User: What surface of the target, an HTH marR-type domain-containing protein, does this minibinder cover?

Target: MKTNGGFLVTKIKQLGDRIFEKILGEKNIDAFNGAQGRILYVLWQKDGIPIKSLSEKCGLAITSLTTMLERMENHGLISRVQAETDKRKTLLYLTEKSRSLKSEYDAVSEKMSAIYYEGFSDKEVTQFEHYLERIRKNLEARQGT

Starting binder: SDPLNVSPRDRFFLFQFETYFIRRAGRESPEARRESAEEAIRFFRNGLGDDEAADEIEREFLQ

Modelled complex:
Amino acid sequence: MKTNGGFLVTKIKQLGDRIFEKILGEKNIDAFNGAQGRILYVLWQKDGIPIKSLSEKCGLAITSLTTMLERMENHGLISRVQAETDKRKTLLYLTEKSRSLKSEYDAVSEKMSAIYYEGFSDKEVTQFEHYLERIRKNLEARQGT
Amino acid sequence: SDPLNVSPRDRFFLFQFETYFIRRAGRESPEARRESAEEAIRFFRNGLGDDEAADEIEREFLQ
């Protein structure tokens, strides 16, 4: 049997990447750099954390992080507040501006999924992803040979 | 501290997001691509505890 799945997977990835880039531009999310996006993502999970904790979770050195946080504070995306219980401990908070950006980030992910599976039933999605997982496992098994 | 607890959907979104910025940095120079990829690798490995994603970025952009 002649198959076309490998070609289709390649085209799906290429088209998905282009659509993702287009959606980021439409929402002005590409105005940030990758480090700013990481910082926001970590803080959206939990803000009010010290710089050292943010440094560990973002994988950024404290000196690089401090420079980036200064820019983000100047643009109104974060604020630095002394901890109530320890005045030497600076905590990082989201602003209302950066809290509102989370809904735009979440909307990108939801939009990509909706474009992908337009016209599919839940059962069709489940079965399709099951087939994809079987292919992934077959390929991973051959990496060691 | 512990890695972030991130849903599978958010892990995929973050992977797309990071690879987009690595490619964008690469349009400026190979050095910018390498630096961006190394930052993303540290984020996945240290921030998310996702060695598989970190290794994939390394293979795609640094190997």
């Amino acid at each position: 049997m002649k198959t076309n799945g490998g070609f289709l997977v390649t085209k799906i990835k290429q088209l998905g990447d282009r659509i993702f880039e287009k959606i980021l531009g439409e929402k002005n999310i590409d105005a940030f750099n990758g480090a700013q996006g990481r910082i926001l993502y970590v803080l959206w999970q939990k803000d009010g954390i010290p710089i050292k904790s943010l440094s560990e979770k973002c994988g950024l050195a404290i000196t690089s992080l401090t420079t980036m946080l200064e820019r983000m504070e100047n643009h109104g995306l974060i604020s630095r507040v002394q901890a109530e219980t320890d005045k030497r401990k600076t905590l990082l908070y989201l602003t209302e501006k950066s809290r509102s950006l989370k809904s735009e980030y979440d909307a990108v992910s939801e939009k990509m999924s909706a474009i992908y599976y337009e016209g599919f039933s839940d059962k069709e999605v489940t079965q399709f992803e099951h087939y994809l997982e079987r292919i992934r496992k077959n390929l991973e098994a051959r990496q060691g040979t | 501290s512990d890695p972030l607890n991130v849903s599978p959907r958010d892990r995929f979104f973050l992977f797309q997001f990071e690879t987009y910025f690595i490619r964008r940095a690469g349009r400026e120079s190979p050095e910018a691509r390498r630096e961006s990829a190394e930052e993303a690798i540290r984020f996945f490995r240290n921030g998310l505890g996702d060695d598989e994603a970190a290794d994939e970025i390394e293979r795609e952009f640094l190997q």

Reply: A largely helical one. The binder's first helix lies across target Phe20, Phe32, Tyr41 and Tyr105, its second meets target Arg38 and Cys58 to Leu60, and its N-terminal loop reaches target Lys57. All structures and outcomes here are computed by structure prediction, not measured. Each design mutates the template, the best binder so far.

User: In the starting binder, Glu18 forms a salt bridge with target Arg38, and Glu52 sits near the like-charged target Glu140. What does Glu18→Tyr + Glu52→Gln do?

Reply: It ranks far worse. The binder shifts, Tyr18 rests against target Phe32, and Gln52 makes no lasting contact. Losing the salt bridge probably costs more than any relief from repulsion.

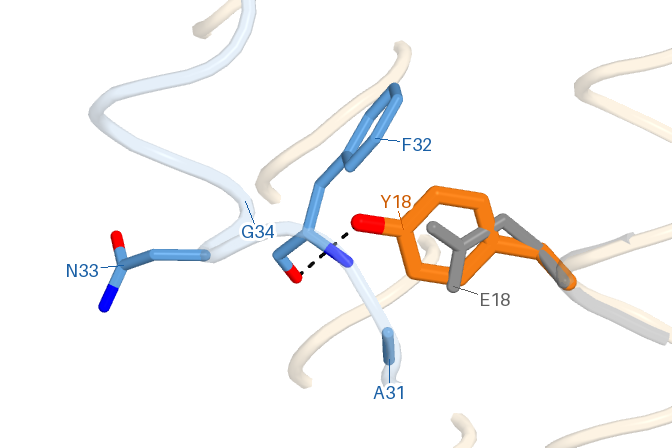
Glu18→Tyr near target Phe32 and Asn33, with the old side chain gray, the new one orange and target residues blue. These views use one predicted model apiece and draw its polar contacts as dashes; only those that persist from model to model count as bonds in the text.

User: And Glu18→Ala + Tyr20→Lys? Besides that salt bridge, this involves Tyr20, which lies against target Glu21, Leu24 and Asp30.

Reply: The modelled interaction gets far weaker, and the binder cannot be placed reliably. Losing either the charge pair or the ring's packing could be responsible.

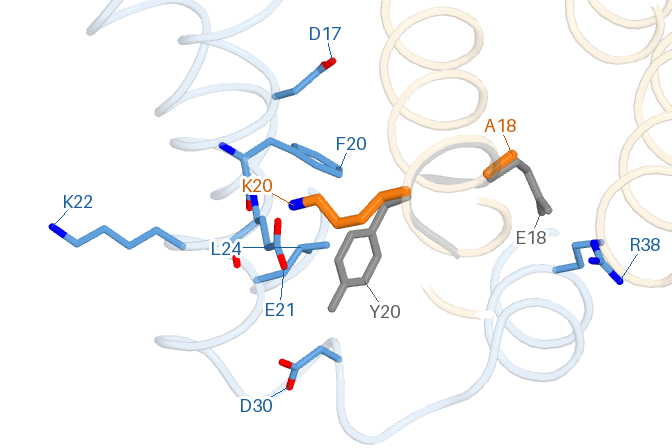
Glu18→Ala + Tyr20→Lys among target Glu21, Leu24, Asp30 and Arg38.

User: In the binder's loop, Ser1 hydrogen-bonds to target Glu56 and Lys57, and Val6 touches target Tyr41. How does Ser1→Lys + Val6→Ile fare?

Reply: It ranks lower. Lys1 finds no stable partner. Ile6 still touches target Tyr41, but binder Asp10 loses its hydrogen bond to that ring, and binder Asp2 its backbone bond to target Lys57. The loop seems to lose its anchoring.

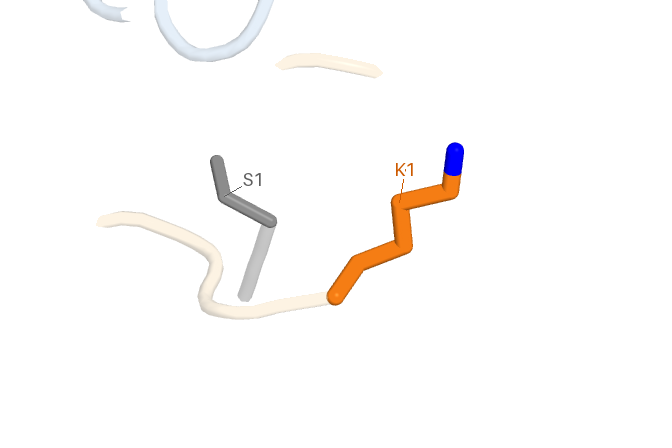
Ser1→Lys, with no target residue close enough to be drawn.

User: What about Glu18→Asp + Phe43→Leu? Glu18 pairs with target Arg38, and Phe43, in the second helix, sits against target Arg38 and Cys58.

Reply: This design ranks much lower, with no dependable placement. Aspartate keeps the charge but may be too short, and leucine may fill the ring's space poorly.

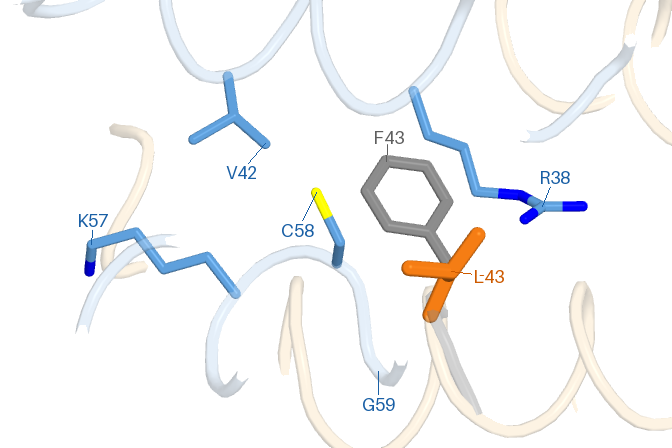
Phe43→Leu beside target Arg38, Val42 and Cys58.

User: Binder Phe21 covers target Phe32, Asn33 and Gly34, while Glu39 forms a salt bridge with target Arg38 and touches Leu60. What happens with Phe21→Tyr + Glu39→Lys?

Reply: The pair is expected to reduce affinity. Tyr21 hydrogen-bonds to the backbone of target Ile29, but binder Arg24 loses its bonds to the target backbone nearby. Lys39 only grazes target Arg38, plausibly because the positive charges repel.

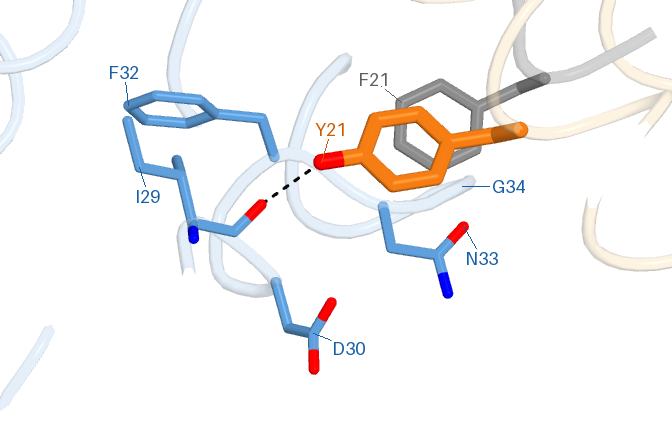
Phe21→Tyr beside target Ile29, Phe32 and Asn33.

User: Take Phe21→Thr + Arg42→Ala. Phe21 covers that same patch, and Arg42 hydrogen-bonds to the backbone of target Gly59.

Reply: The ranking is essentially unchanged, so the template stays. Thr21 just brushes target Asn33 and Gly34, and Ala42 touches target Gly59 without the bond. Neither original side chain looks essential, though new contacts, such as binder Phe17 with target Asn33, may compensate.

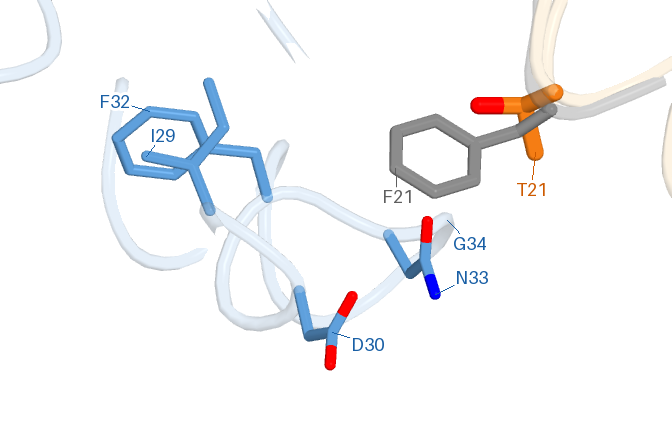
Phe21→Thr near target Phe32, Asn33 and Gly34.

User: How about Arg9→Leu + Glu18→Trp? Arg9 only skims target Ser109 and Glu110, while Glu18 holds the salt bridge to target Arg38.

Reply: It ranks far lower, and the prediction settles on no trustworthy arrangement. Tryptophan is bulky and cannot pair with arginine by charge, which points again to position 18, although Leu9 may contribute.

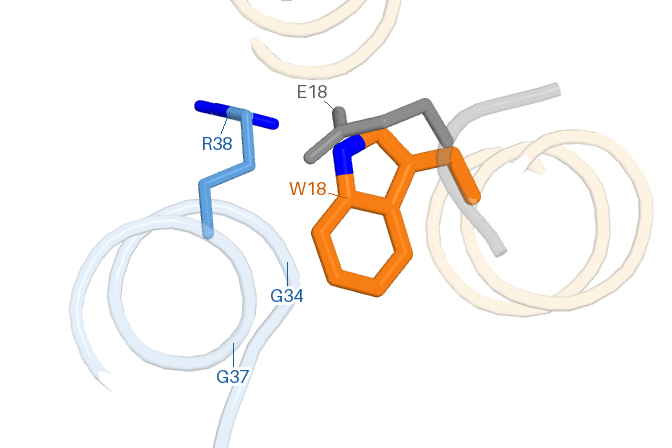
Glu18→Trp beside target Gly34, Gly37 and Arg38.

User: What follows from Val6→Phe + Phe21→Ile, where Val6 touches target Tyr41 and Phe21 covers target Phe32 to Gly34?

Reply: The modelled interaction gets weaker. Phe6 reaches target Tyr41 and Gln45, and Ile21 keeps only Gly34. As with Ile6, binder Asp10 loses its hydrogen bond to target Tyr41, suggesting that larger residues at position 6 disturb it.

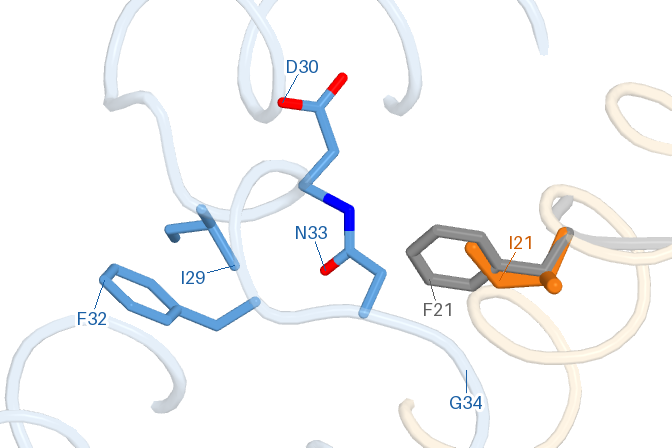
Phe21→Ile near target Phe32, Asn33 and Gly34.

User: And Glu39→Gln + Ala40→Pro? Glu39 pairs with target Arg38 and touches Leu60, while Ala40 hardly reaches that arginine.

Reply: This ranks better and becomes the template. Gln39 hydrogen-bonds to target Arg38 and keeps the Leu60 contact, while Pro40 presses against the arginine. Binder Arg9 also gains target Ser113. A neutral polar partner plus extra packing seems to suit Arg38, though neither mutation can be credited alone.

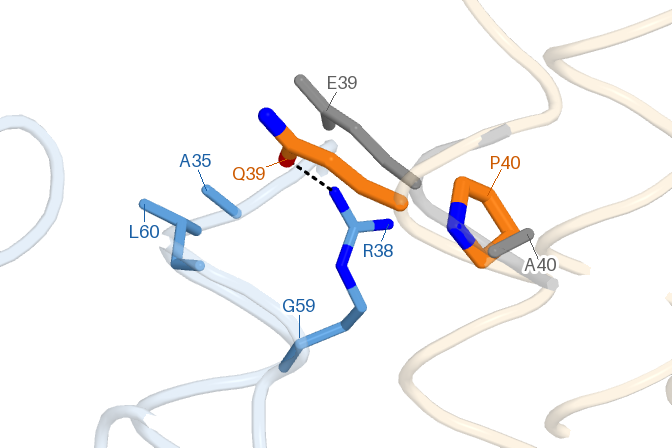
Glu39→Gln + Ala40→Pro around target Arg38 and Leu60.

User: In this template, Ser1 lightly touches target Glu56 and Lys57, and Glu18 still pairs with target Arg38. What does Ser1→Ala + Glu18→Tyr give?

Reply: A design that ranks far worse and lacks a reliable bound position. Since Ser1 makes so little contact, the missing salt bridge is the likelier cause.

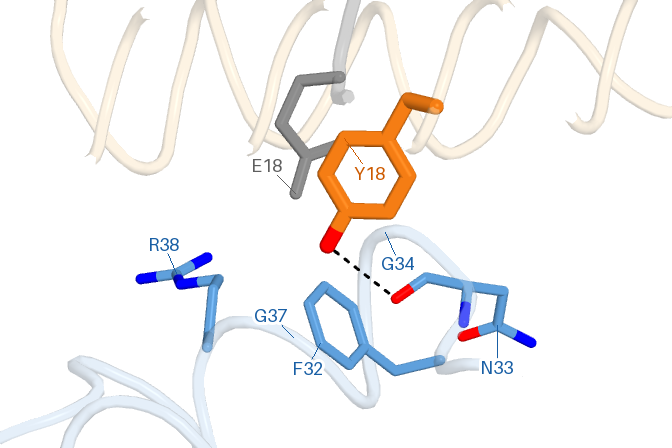
Glu18→Tyr near target Phe32, Gly34 and Arg38.

User: What about Phe13→Met + Phe17→Met in the first helix? Phe13 meets target Phe20, Tyr105, Val108 and Ser109, and Phe17 meets target Leu24, Ile29, Phe32 and Asn33.

Reply: Together they are expected to enhance affinity, and both join the template. Met13 lies against target Tyr105, Val108, Ser109 and Met112, and Met17 against target Phe32 and Tyr105. Binder Phe12 and Gln16 now reach target Met112 too. Flexible methionines may fit this hydrophobic surface more closely than rigid rings do.

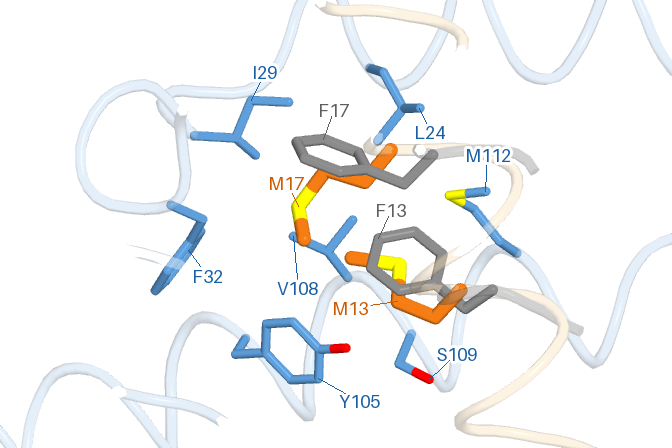
Phe13→Met + Phe17→Met among target Phe32, Tyr105, Val108 and Met112.

User: Binder Phe21 now touches target Ile29, Phe32 and Asn33, and Gly47 is just within reach of target Glu56 and Lys57. How does Phe21→Tyr + Gly47→Ile do?

Reply: The modelled interaction becomes much weaker. Tyr21 again bonds to the backbone of target Ile29, and Ile47 meets target Gly59, but binder Phe12, Met13 and Gln16 all lose target Met112. The added bulk may nudge the first helix out of place.

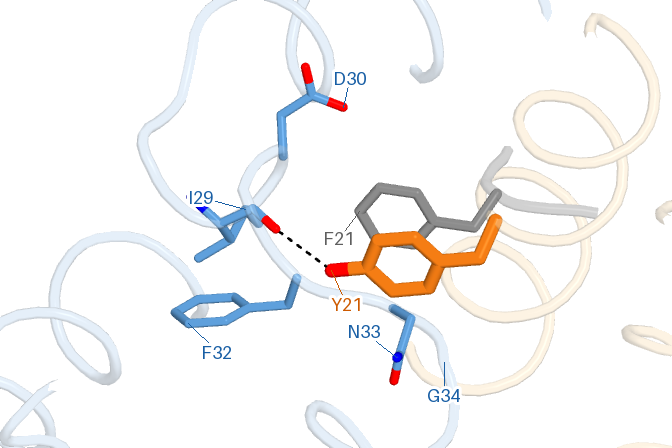
Phe21→Tyr beside target Ile29, Phe32, Asn33 and Gly34.

User: And Tyr20→Trp + Pro40→Ala? Tyr20 spans target Glu21, Leu24, Gly25 and Ile29, and Pro40 leans on target Arg38.

Reply: That ranks lower. Trp20 retains only target Glu21 and Leu24, and Ala40 scarcely reaches target Arg38. Both sites lose packing, so either could account for the drop.

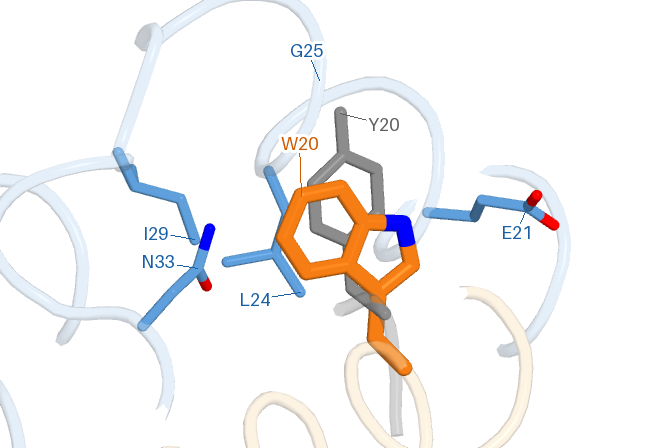
Tyr20→Trp near target Glu21, Leu24, Gly25 and Ile29.

User: Consider Phe43→Trp + Glu52→Asp. Phe43 rests on target Arg38 and Cys58, and Glu52 remains near target Glu140.

Reply: Predicted affinity falls sharply. Trp43 adds contact with target Tyr41 and a hydrogen bond to the backbone of target Lys57, while Asp52 leaves the like charges close. Binder Met13 and Gln16 lose target Met112, so accommodating the larger ring may spoil the fit elsewhere.

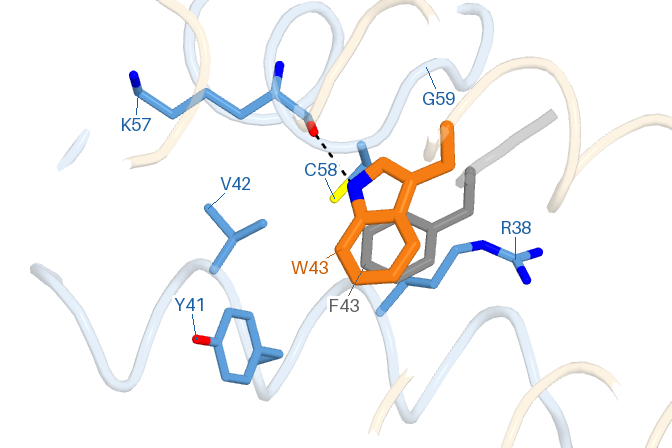
Phe43→Trp among target Arg38, Tyr41, Lys57 and Cys58.

User: What does Arg9→His + Arg27→Pro do? Arg9 lies against target Ser113, and Arg27 is in slight contact with target Glu21.

Reply: It ranks much worse. His9 hydrogen-bonds to target Ser109 and Pro27 makes no persistent contact, while binder Phe12 and Met13 lose target Met112. Proline may distort the first helix, or histidine may reposition it.

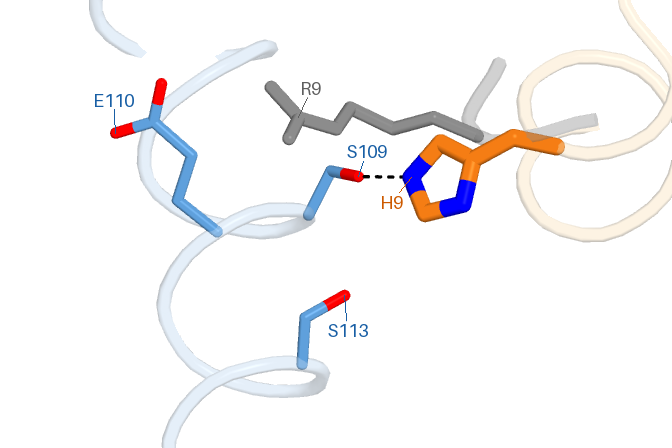
Arg9→His beside target Ser109, Glu110 and Ser113.

User: And Phe12→Leu + Phe43→Ile? Phe12 touches target Phe20 and Met112, and Phe43 touches target Arg38 and Cys58.

Reply: The design ranks far lower, and where it would sit is uncertain. Smaller aliphatic side chains probably cannot cover the surfaces these rings do, though their separate effects are unknown.

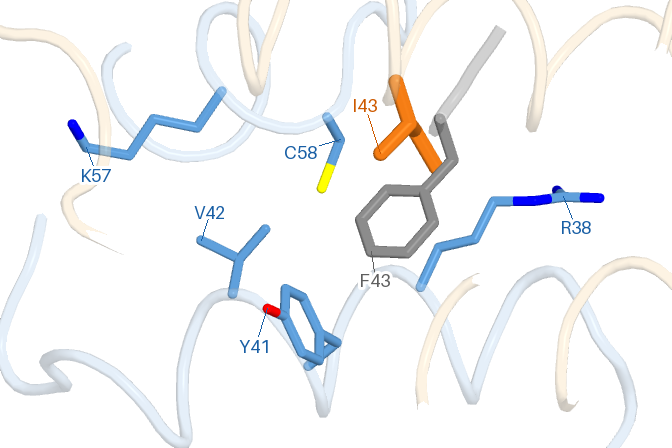
Phe43→Ile near target Arg38, Val42 and Cys58.

User: Which design is best overall?

Reply: The one carrying Phe13→Met + Phe17→Met + Glu39→Gln + Ala40→Pro. It ranks far better than the starting binder, and its interface is predicted with confidence.

Final binder: SDPLNVSPRDRFMLFQMETYFIRRAGRESPEARRESAEQPIRFFRNGLGDDEAADEIEREFLQ

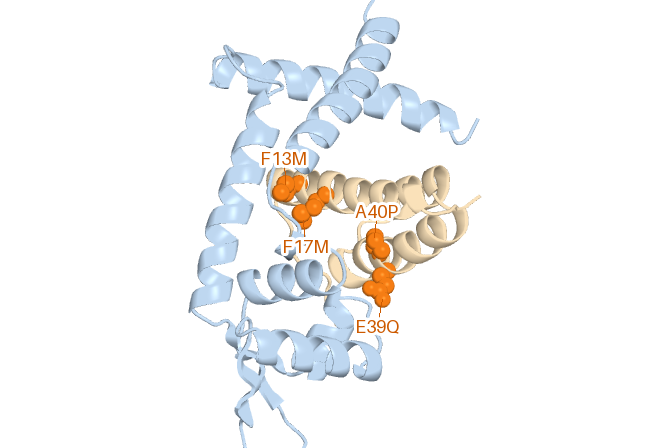
The whole final complex, with the target pale blue, the binder pale orange and side chains that differ from the start as orange spheres.

User: So what does this target want from a binder?

Reply: The mutations come in pairs, so preferences at single positions are inferences. Around target Arg38, the predictions favor glutamate at binder position 18, neutral glutamine with proline at 39 and 40, and phenylalanine at 43. Every design replacing Glu18 or Phe43 ranks far worse, even with similar side chains.

Along the first helix, they favor methionines at 13 and 17 against the hydrophobic surface of target Phe32, Tyr105, Val108 and Met112, supported by binder Phe12 and Tyr20. They also favor keeping binder Arg9, and a small Val6 alongside the bond from binder Asp10 to target Tyr41. Binder positions 21 and 42 tolerate smaller residues, at least in the starting binder.

The predictions argue against positive charge facing target Arg38, extra bulk at binder positions 6, 20 and 43, and new hydrogen bonds that come at the cost of packing around target Met112.